Binding this site on the STAS-like domain-containing protein from Aeromonas means covering a largely helical surface rich in isoleucine and leucine while accommodating the charged and polar groups scattered among them. The binder here is a nanobody. Each verdict below reflects how a model that predicts structures sees the interface, and neither structures nor outcomes come from the bench.

Target sequence: MKKKIAISELIGRNAISMASGNKLYNEMKYLINEDIHLVIDFTGVEYYASPFFNSSFGLLLKDISIERLKSHVTIDAMNDTGRSLLNLVIDNAITFYKNKDTITKIISDHQE

Starting nanobody: EVQLVESGGGLVQAGGSLRLSCVASGITYWIPLMAWYRQPPGNERDWVATIFLSYTKYADSVKGRFTVSRDNAKNTLYLQMNSLEPEDTATYYCWDDDNKIWGQGTLVTVSS

Predicted starting complex, target first:
């Protein structure tokens, strides 16, 4: 069960605003709660900024574990700037929402 | 398709230091879970360290001496090995848990 979200169709070329991030958040939250694997395609996106990622992926971590996010999301066509910003936002959100228990589980489950 | 290539192995005196690199080619997962393992001569492959975002975990035998890190921009995983002992002699392997792929290995020999 996979569904593709084309970011340029959802928000256009600029992944920079909180409002745009909230649009993606609403799509992701619904589909992940339905146990659907998401392919999030950034083809056509030119600009990235932290408010977009904070209000989308970051906000998801308030209610969805990093383990569940990692298992349900694939990202295509994001450039290095976008990947760096996203990883920082995810790392900060884990600390902010105290998602550390799921990090320990992820690391321990893959020690073998 | 992802491939992993380790480098940086060699002969080093006890008490010395060495830094291993693992370069990933192809499209890696956007929040990768990666690890170092080692196989001493004539023995099974043992877990050394795991990294996920900024979070790390180490085998007791290397804790305080080894540091794992990742450079997302270069798609490169590092293992900094300090205070090396003859017991650290092994072939070191990089592991990408998301793609279930091993690297080819790099030999580290620690002489007394």
């Amino acid at each position: 069960m996979k569904k593709k979200i084309a970011i340029s169709e959802l928000i256009g070329r600029n992944a920079i605003s909180m409002a745009s991030g909230n649009k993606l958040y609403n799509e992701m939250k619904y589909l992940i709660n339905e146990d659907i694997h998401l392919v999030i395609d950034f083809t056509g996106v030119e600009y990235y900024a932290s408010p977009f990622f904070n209000s989308s992926f970051g906000l998801l971590l308030k209610d969805i574990s990093i383990e569940r996010l990692k298992s349900h999301v694939t990202i295509d066509a994001m450039n290095d700037t976008g990947r760096s910003l996203l990883n920082l936002v995810i790392d900060n959100a884990i600390t902010f929402y105290k998602n550390k228990d799921t990090i320990t589980k992820i690391i321990s489950d893959h020690q073998e | 398709e992802v491939q992993l290539v380790e480098s940086g192995g060699g002969l080093v005196q006890a008490g010395g230091s060495l830094r291993l690199s693992c370069v990933a080619s192809g499209i890696t997962y956007w929040i990768p879970l990666m690890a170092w393992y080692r196989q001493p001569p004539g023995n099974e492959r043992d877990w050394v360290a795991t990294i996920f975002l900024s979070y790390t975990k180490y085998a007791d035998s290397v804790k305080g001496r080894f540091t794992v890190s990742r450079d997302n921009a270069k798609n490169t995983l590092y293992l900094q090995m300090n205070s090396l002992e003859p017991e650290d002699t092994a072939t070191y392997y990089c592991w990408d848990d998301d793609n279930k792929i091993w690297g080819q290995g790099t030999l580290v020999t620690v002489s007394s």

Numbering runs sequentially along each chain and follows no antibody scheme. At the outset, the nanobody's CDR1 lies against target residues around K70 and I75, CDR2 meets the helical stretches from N87 to S108, and CDR3 reaches K70 and H110. Each design is made from and compared with the reference, the best design up to that point. Mutations are always in the nanobody.

L33N, in CDR1, leaves predicted affinity about the same. The leucine rests against target I106 and H110. Asparagine keeps both contacts and adds hydrogen bonds to H110 and the I106 backbone, while the nanobody's D97 loses its own bond to H110. These changes may offset one another, and the starting design remains the reference.

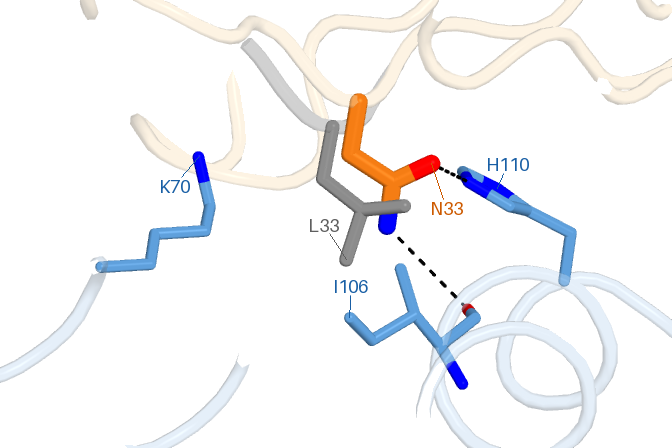
L33N beside target K70, I106 and H110, with the old side chain in gray, the new one in orange and target residues in blue. These views use one predicted model apiece and draw its polar contacts as dashes; the text counts only contacts that most of the models share.

F52T, in CDR2, causes a large predicted loss. The phenylalanine sits among target I66, K70, I103 and I106, a mostly aliphatic setting that suits a broad nonpolar ring. With threonine, the model cannot place the nanobody reliably, so there are no new contacts to read. A short, partly polar side chain probably leaves this space underfilled.

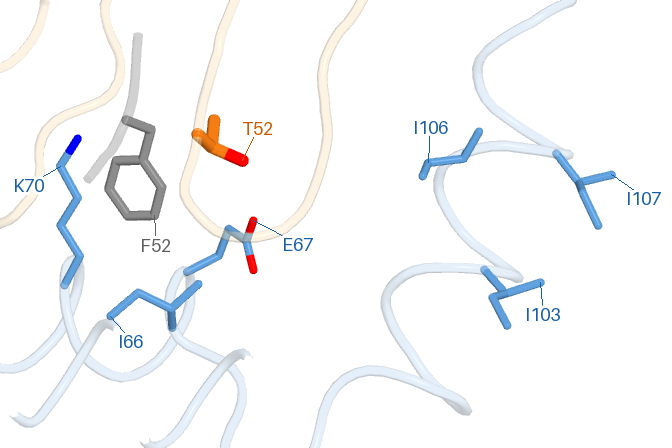
F52T with target I66, E67, K70, I103, I106 and I107.

With L53Y, also in CDR2, predicted affinity rises sharply. Leucine touches only target N87, whereas tyrosine hydrogen-bonds to N87 and lies against N87, I90, D91 and I94. A ring with a polar tip seems well matched to this mixed stretch of helix. CDR1 adjusts too: the nanobody's Y29 trades hydrogen bonds to the target backbone at K70 and V73 for contact with I75 and M78. L53Y is carried forward as the new reference.

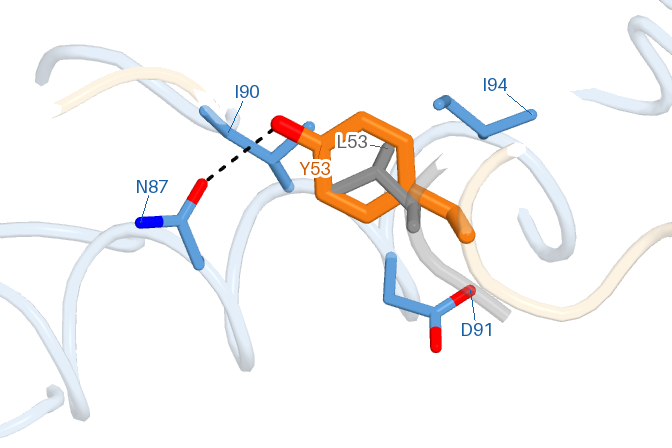
L53Y with target N87, I90, D91 and I94.

Y55H, further along CDR2, outperforms that reference in silico. The tyrosine there leans on target I94 and I103. Histidine keeps I103 and both touches and hydrogen-bonds to T95, while the nanobody's F52 picks up I94. The smaller ring may place its polar group better and leave room for its neighbor. The reference now carries L53Y/Y55H.

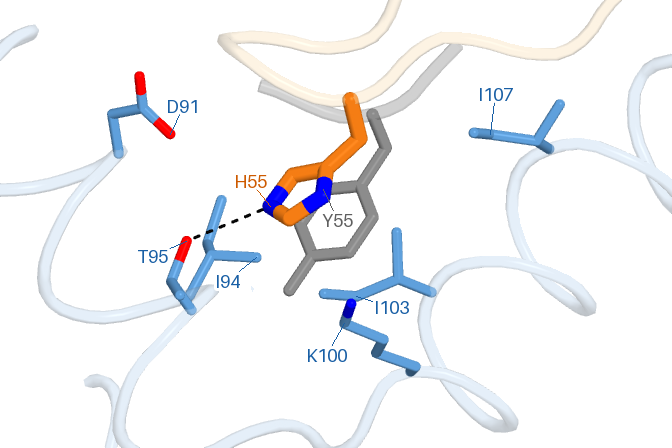
Y55H with target D91, I94, T95, K100, I103 and I107.

Predicted binding is much weaker with W30Y in CDR1. Tryptophan nestles among target F57, L69, K70, V73, I75, L86 and I90 and hydrogen-bonds to the V73 backbone. Tyrosine retains only K70, I75 and I90, and the backbone bond disappears. Although both residues are aromatic, this hydrophobic pocket appears to need the size and shape of the indole.

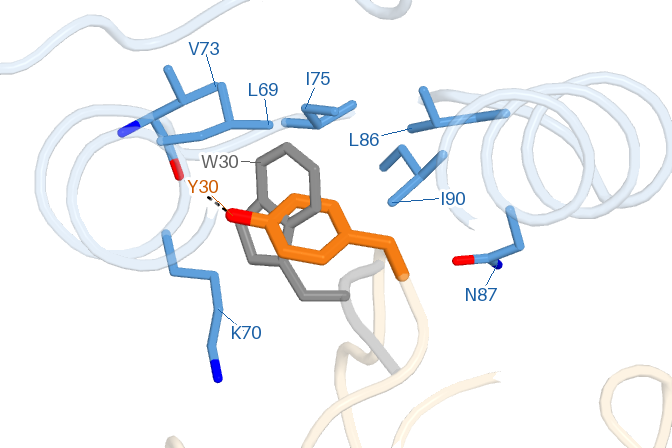
W30Y with target L69, K70, V73, I75, L86, N87 and I90.

Y53T makes a far poorer predicted binder. Threonine contacts and hydrogen-bonds to target D91, but gives up the tyrosine's hold on N87, I90 and I94. The bond from the nanobody's H55 to target T95 goes as well. Keeping a hydroxyl apparently does little without a ring to span the helix surface.

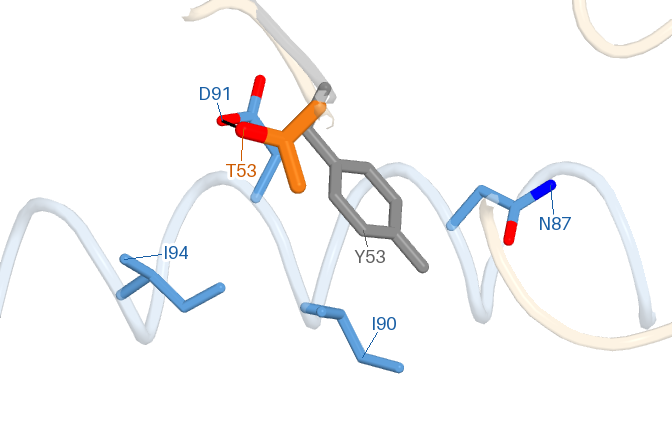
Y53T with target N87, I90, D91 and I94.

T50I, at the start of CDR2, underperforms in silico. Threonine touches target I107, and isoleucine keeps that contact while also reaching Q111. The contacts do not explain the result, though extra nonpolar bulk may sit poorly beside the glutamine.

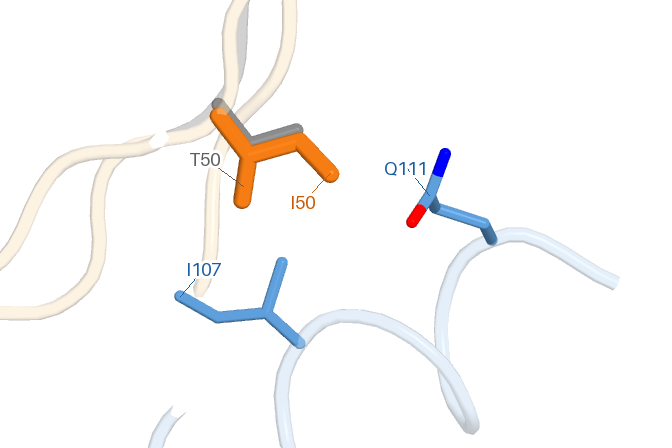
T50I with target I107 and Q111.

Predicted affinity falls with P32E in CDR1. The proline only grazes target K70, and the glutamate does no more, forming no salt bridge despite its opposite charge. With little change in the contacts, the cause is uncertain. Proline restricts the backbone, so it may help hold the loop in shape.

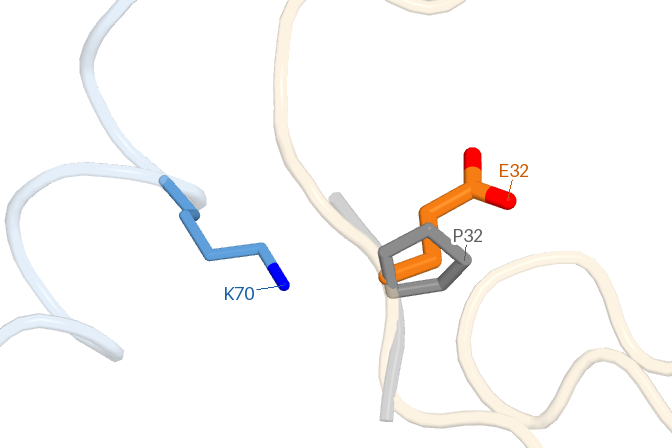
P32E with target K70.

D97M, in CDR3, brings a predicted loss. Aspartate touches target H110 and hydrogen-bonds to it, while methionine keeps only the touch. A bond between the backbone of the nanobody's framework N72 and target R83 also disappears. This design alone cannot show whether either change, or the methionine itself, is responsible.

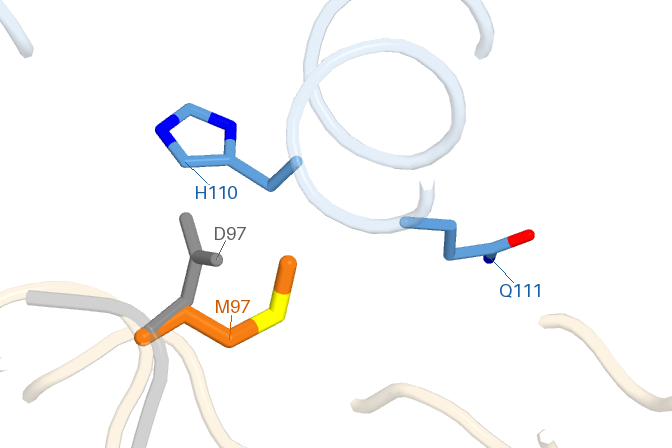
D97M with target H110 and Q111.

D98Q, at the next CDR3 position, weakens predicted binding greatly. The aspartate forms a salt bridge with target K70, which glutamine replaces with a neutral hydrogen bond. The nanobody's W30 also loses touch with target L86. The charge pair is probably what matters, perhaps partly because it steadies a lysine that lies against W30.

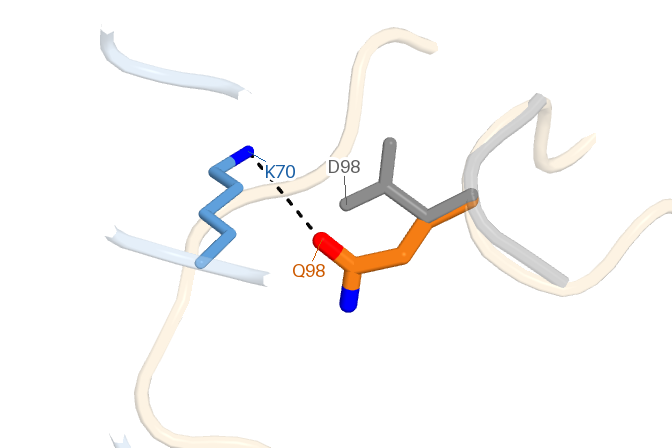
D98Q with target K70.

F52L yields a poorer predicted binder. In the current reference, phenylalanine contacts target I66, I94, I106 and I107, whereas leucine reaches only I103. The nanobody's neighboring Y53 also loses its hydrogen bond to target N87. Leucine costs less than threonine did in the starting design, which suggests that nonpolar character helps but the ring is needed to fill the space.

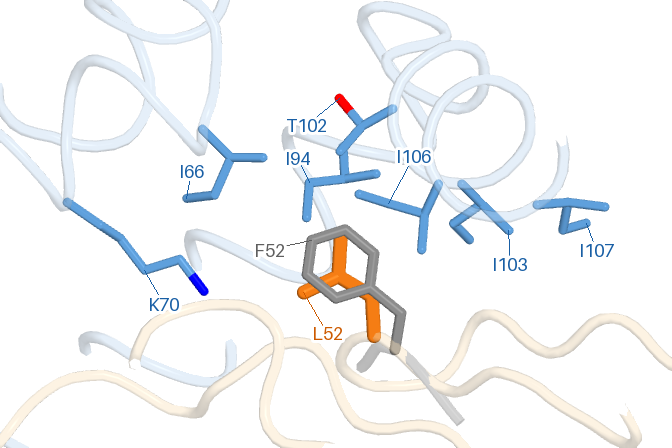
F52L with target I66, K70, I94, T102, I103, I106 and I107.

D97A performs about as well as the reference in silico. Alanine still touches target H110 but cannot make the aspartate's hydrogen bond. That bond therefore looks dispensable, and its absence is unlikely to explain the methionine result. The reference keeps D97.

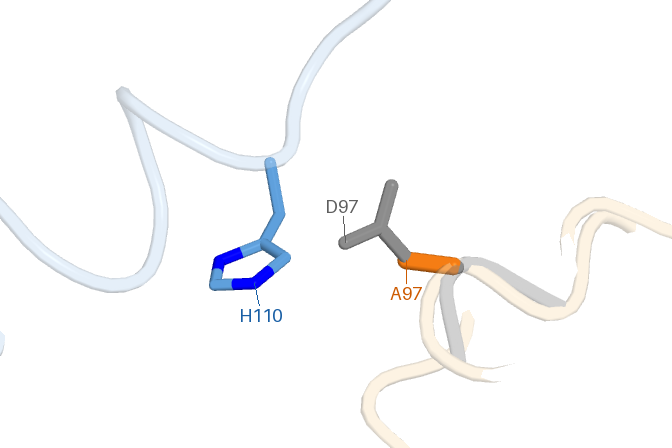
D97A with target H110.

With S54K in CDR2, predicted binding is weaker. Serine hydrogen-bonds to target D91 through both its backbone and its side chain. Lysine keeps the backbone bond and lies against D91 without forming a salt bridge, and the nanobody's H55 loses its bond to target T95. A short hydroxyl side chain seems to suit this close approach better than a long cation.

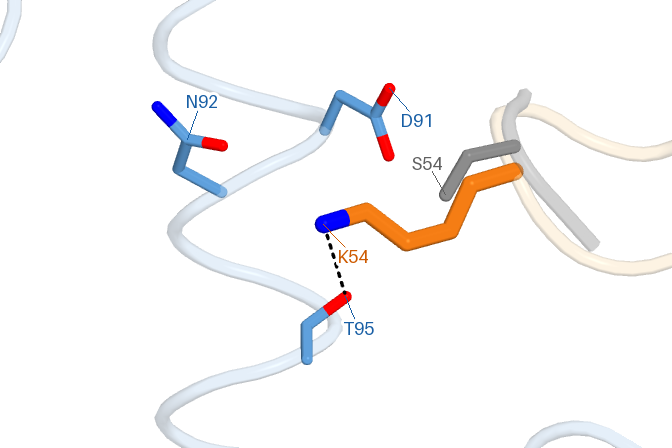
S54K with target D91, N92 and T95.

Y53R produces a large predicted loss. Arginine keeps a hydrogen bond to target N87, touches I90 and D91, and forms a salt bridge with D91. However, it gives up the tyrosine's packing against N87 and I94. The nanobody's F52 also leaves I94, and its S54 loses the backbone bond to D91. The new charge pair apparently cannot make up for the ring's fit.

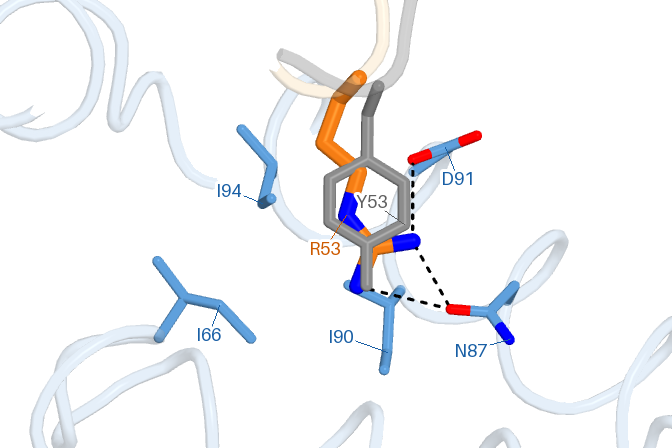
Y53R with target I66, N87, I90, D91 and I94.

Y29N, in CDR1, has little effect on predicted affinity. Tyrosine lies against target I75, M78 and R83 and hydrogen-bonds to the M78 backbone. Asparagine still touches I75 and bonds instead to the I75 backbone and to R83, while both residues bond to N87 through their own backbone. Polar contacts seem able to stand in for the ring here. The reference retains Y29.

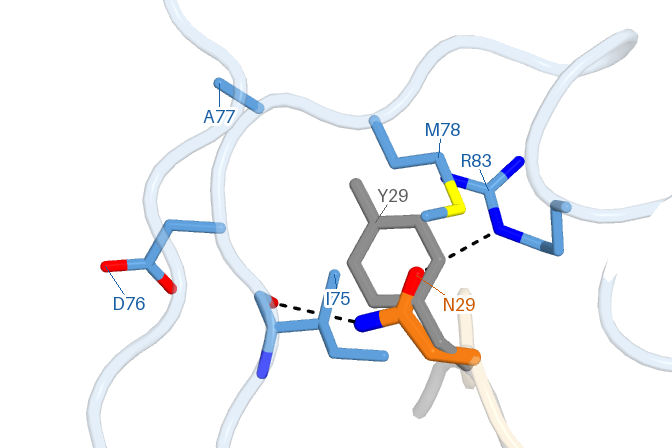
Y29N with target I75, D76, A77, M78 and R83.

Predicted binding is essentially unchanged with D97K, and the mutation is not kept. Lysine touches target H110 without the aspartate's hydrogen bond. Since both removing and reversing the charge are tolerated, the position seems to contribute little electrostatically. Lysine is also long, so size alone does not account for the methionine result, which remains unexplained.

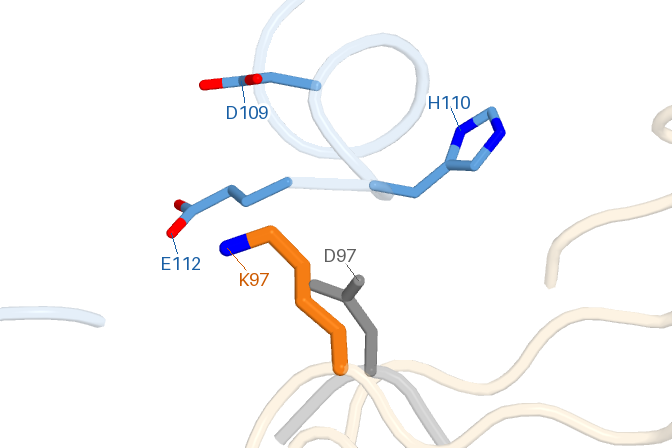
D97K with target D109, H110 and E112.

Y53V underperforms by a wide margin in silico. The tyrosine's contacts with target N87, I90, D91 and I94 give way to a complex too uncertain to interpret. Valine is short and has no polar tip, so it probably can neither cover this surface nor bond to N87, in keeping with the other non-aromatic residues tried here.

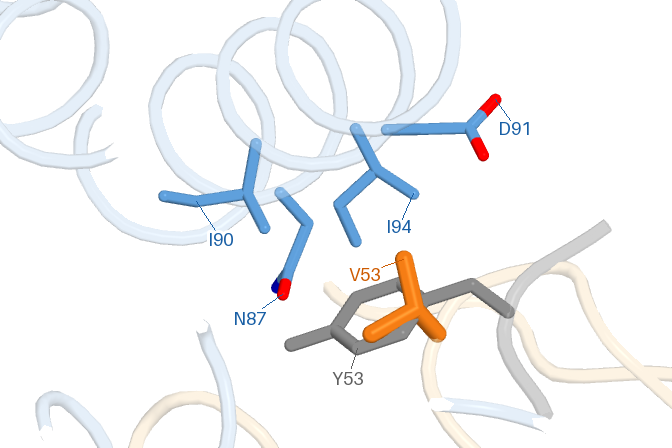
Y53V with target N87, I90, D91 and I94.

Predicted affinity falls steeply when F52T is made in the L53Y/Y55H reference. The ring that contacts target I66, I94, I106 and I107 is gone, and again the model finds no dependable arrangement of the complex. The gains at neighboring positions do not appear to make F52 expendable.

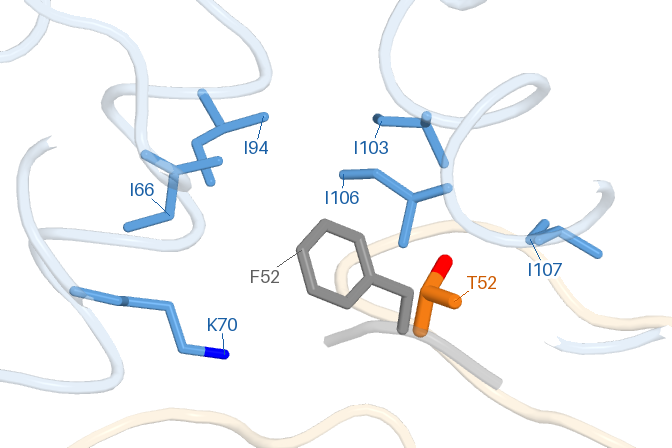
F52T with target I66, K70, I94, I103, I106 and I107.

The best design overall is L53Y/Y55H. It is a far better predicted binder than the starting nanobody, although the model is only moderately confident in its interface.

Final nanobody: EVQLVESGGGLVQAGGSLRLSCVASGITYWIPLMAWYRQPPGNERDWVATIFYSHTKYADSVKGRFTVSRDNAKNTLYLQMNSLEPEDTATYYCWDDDNKIWGQGTLVTVSS

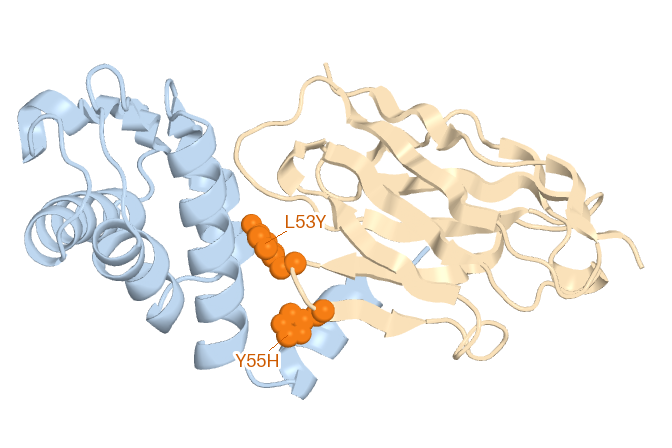
The whole final complex, with the target in pale blue, the nanobody in pale orange and the side chains changed by L53Y/Y55H as orange spheres.

The predictions favor an interface carried by aromatic side chains and a well-placed negative charge. On the nanobody, that means tryptophan at 30 for the target pocket lined by F57, L69, V73, I75, L86 and I90, and phenylalanine at 52 for the isoleucine cluster of I66, I94, I106 and I107. It also means tyrosine at 53 to lie across target N87, I90, D91 and I94, and aspartate at 98 to pair with target K70.

Around this core, the predictions prefer compact polar residues in the nanobody: histidine at 55 toward target T95, serine at 54 toward D91 and threonine at 50 beside I107. Proline is preferred to glutamate at 32. There is more freedom at 29 and 33, where asparagine is tolerated, and at 97, which accepts alanine or lysine but not methionine. The main things to avoid are shrinking the aromatics at 30, 52 and 53, neutralizing D98, and giving up a close fit to put a positive charge beside target D91.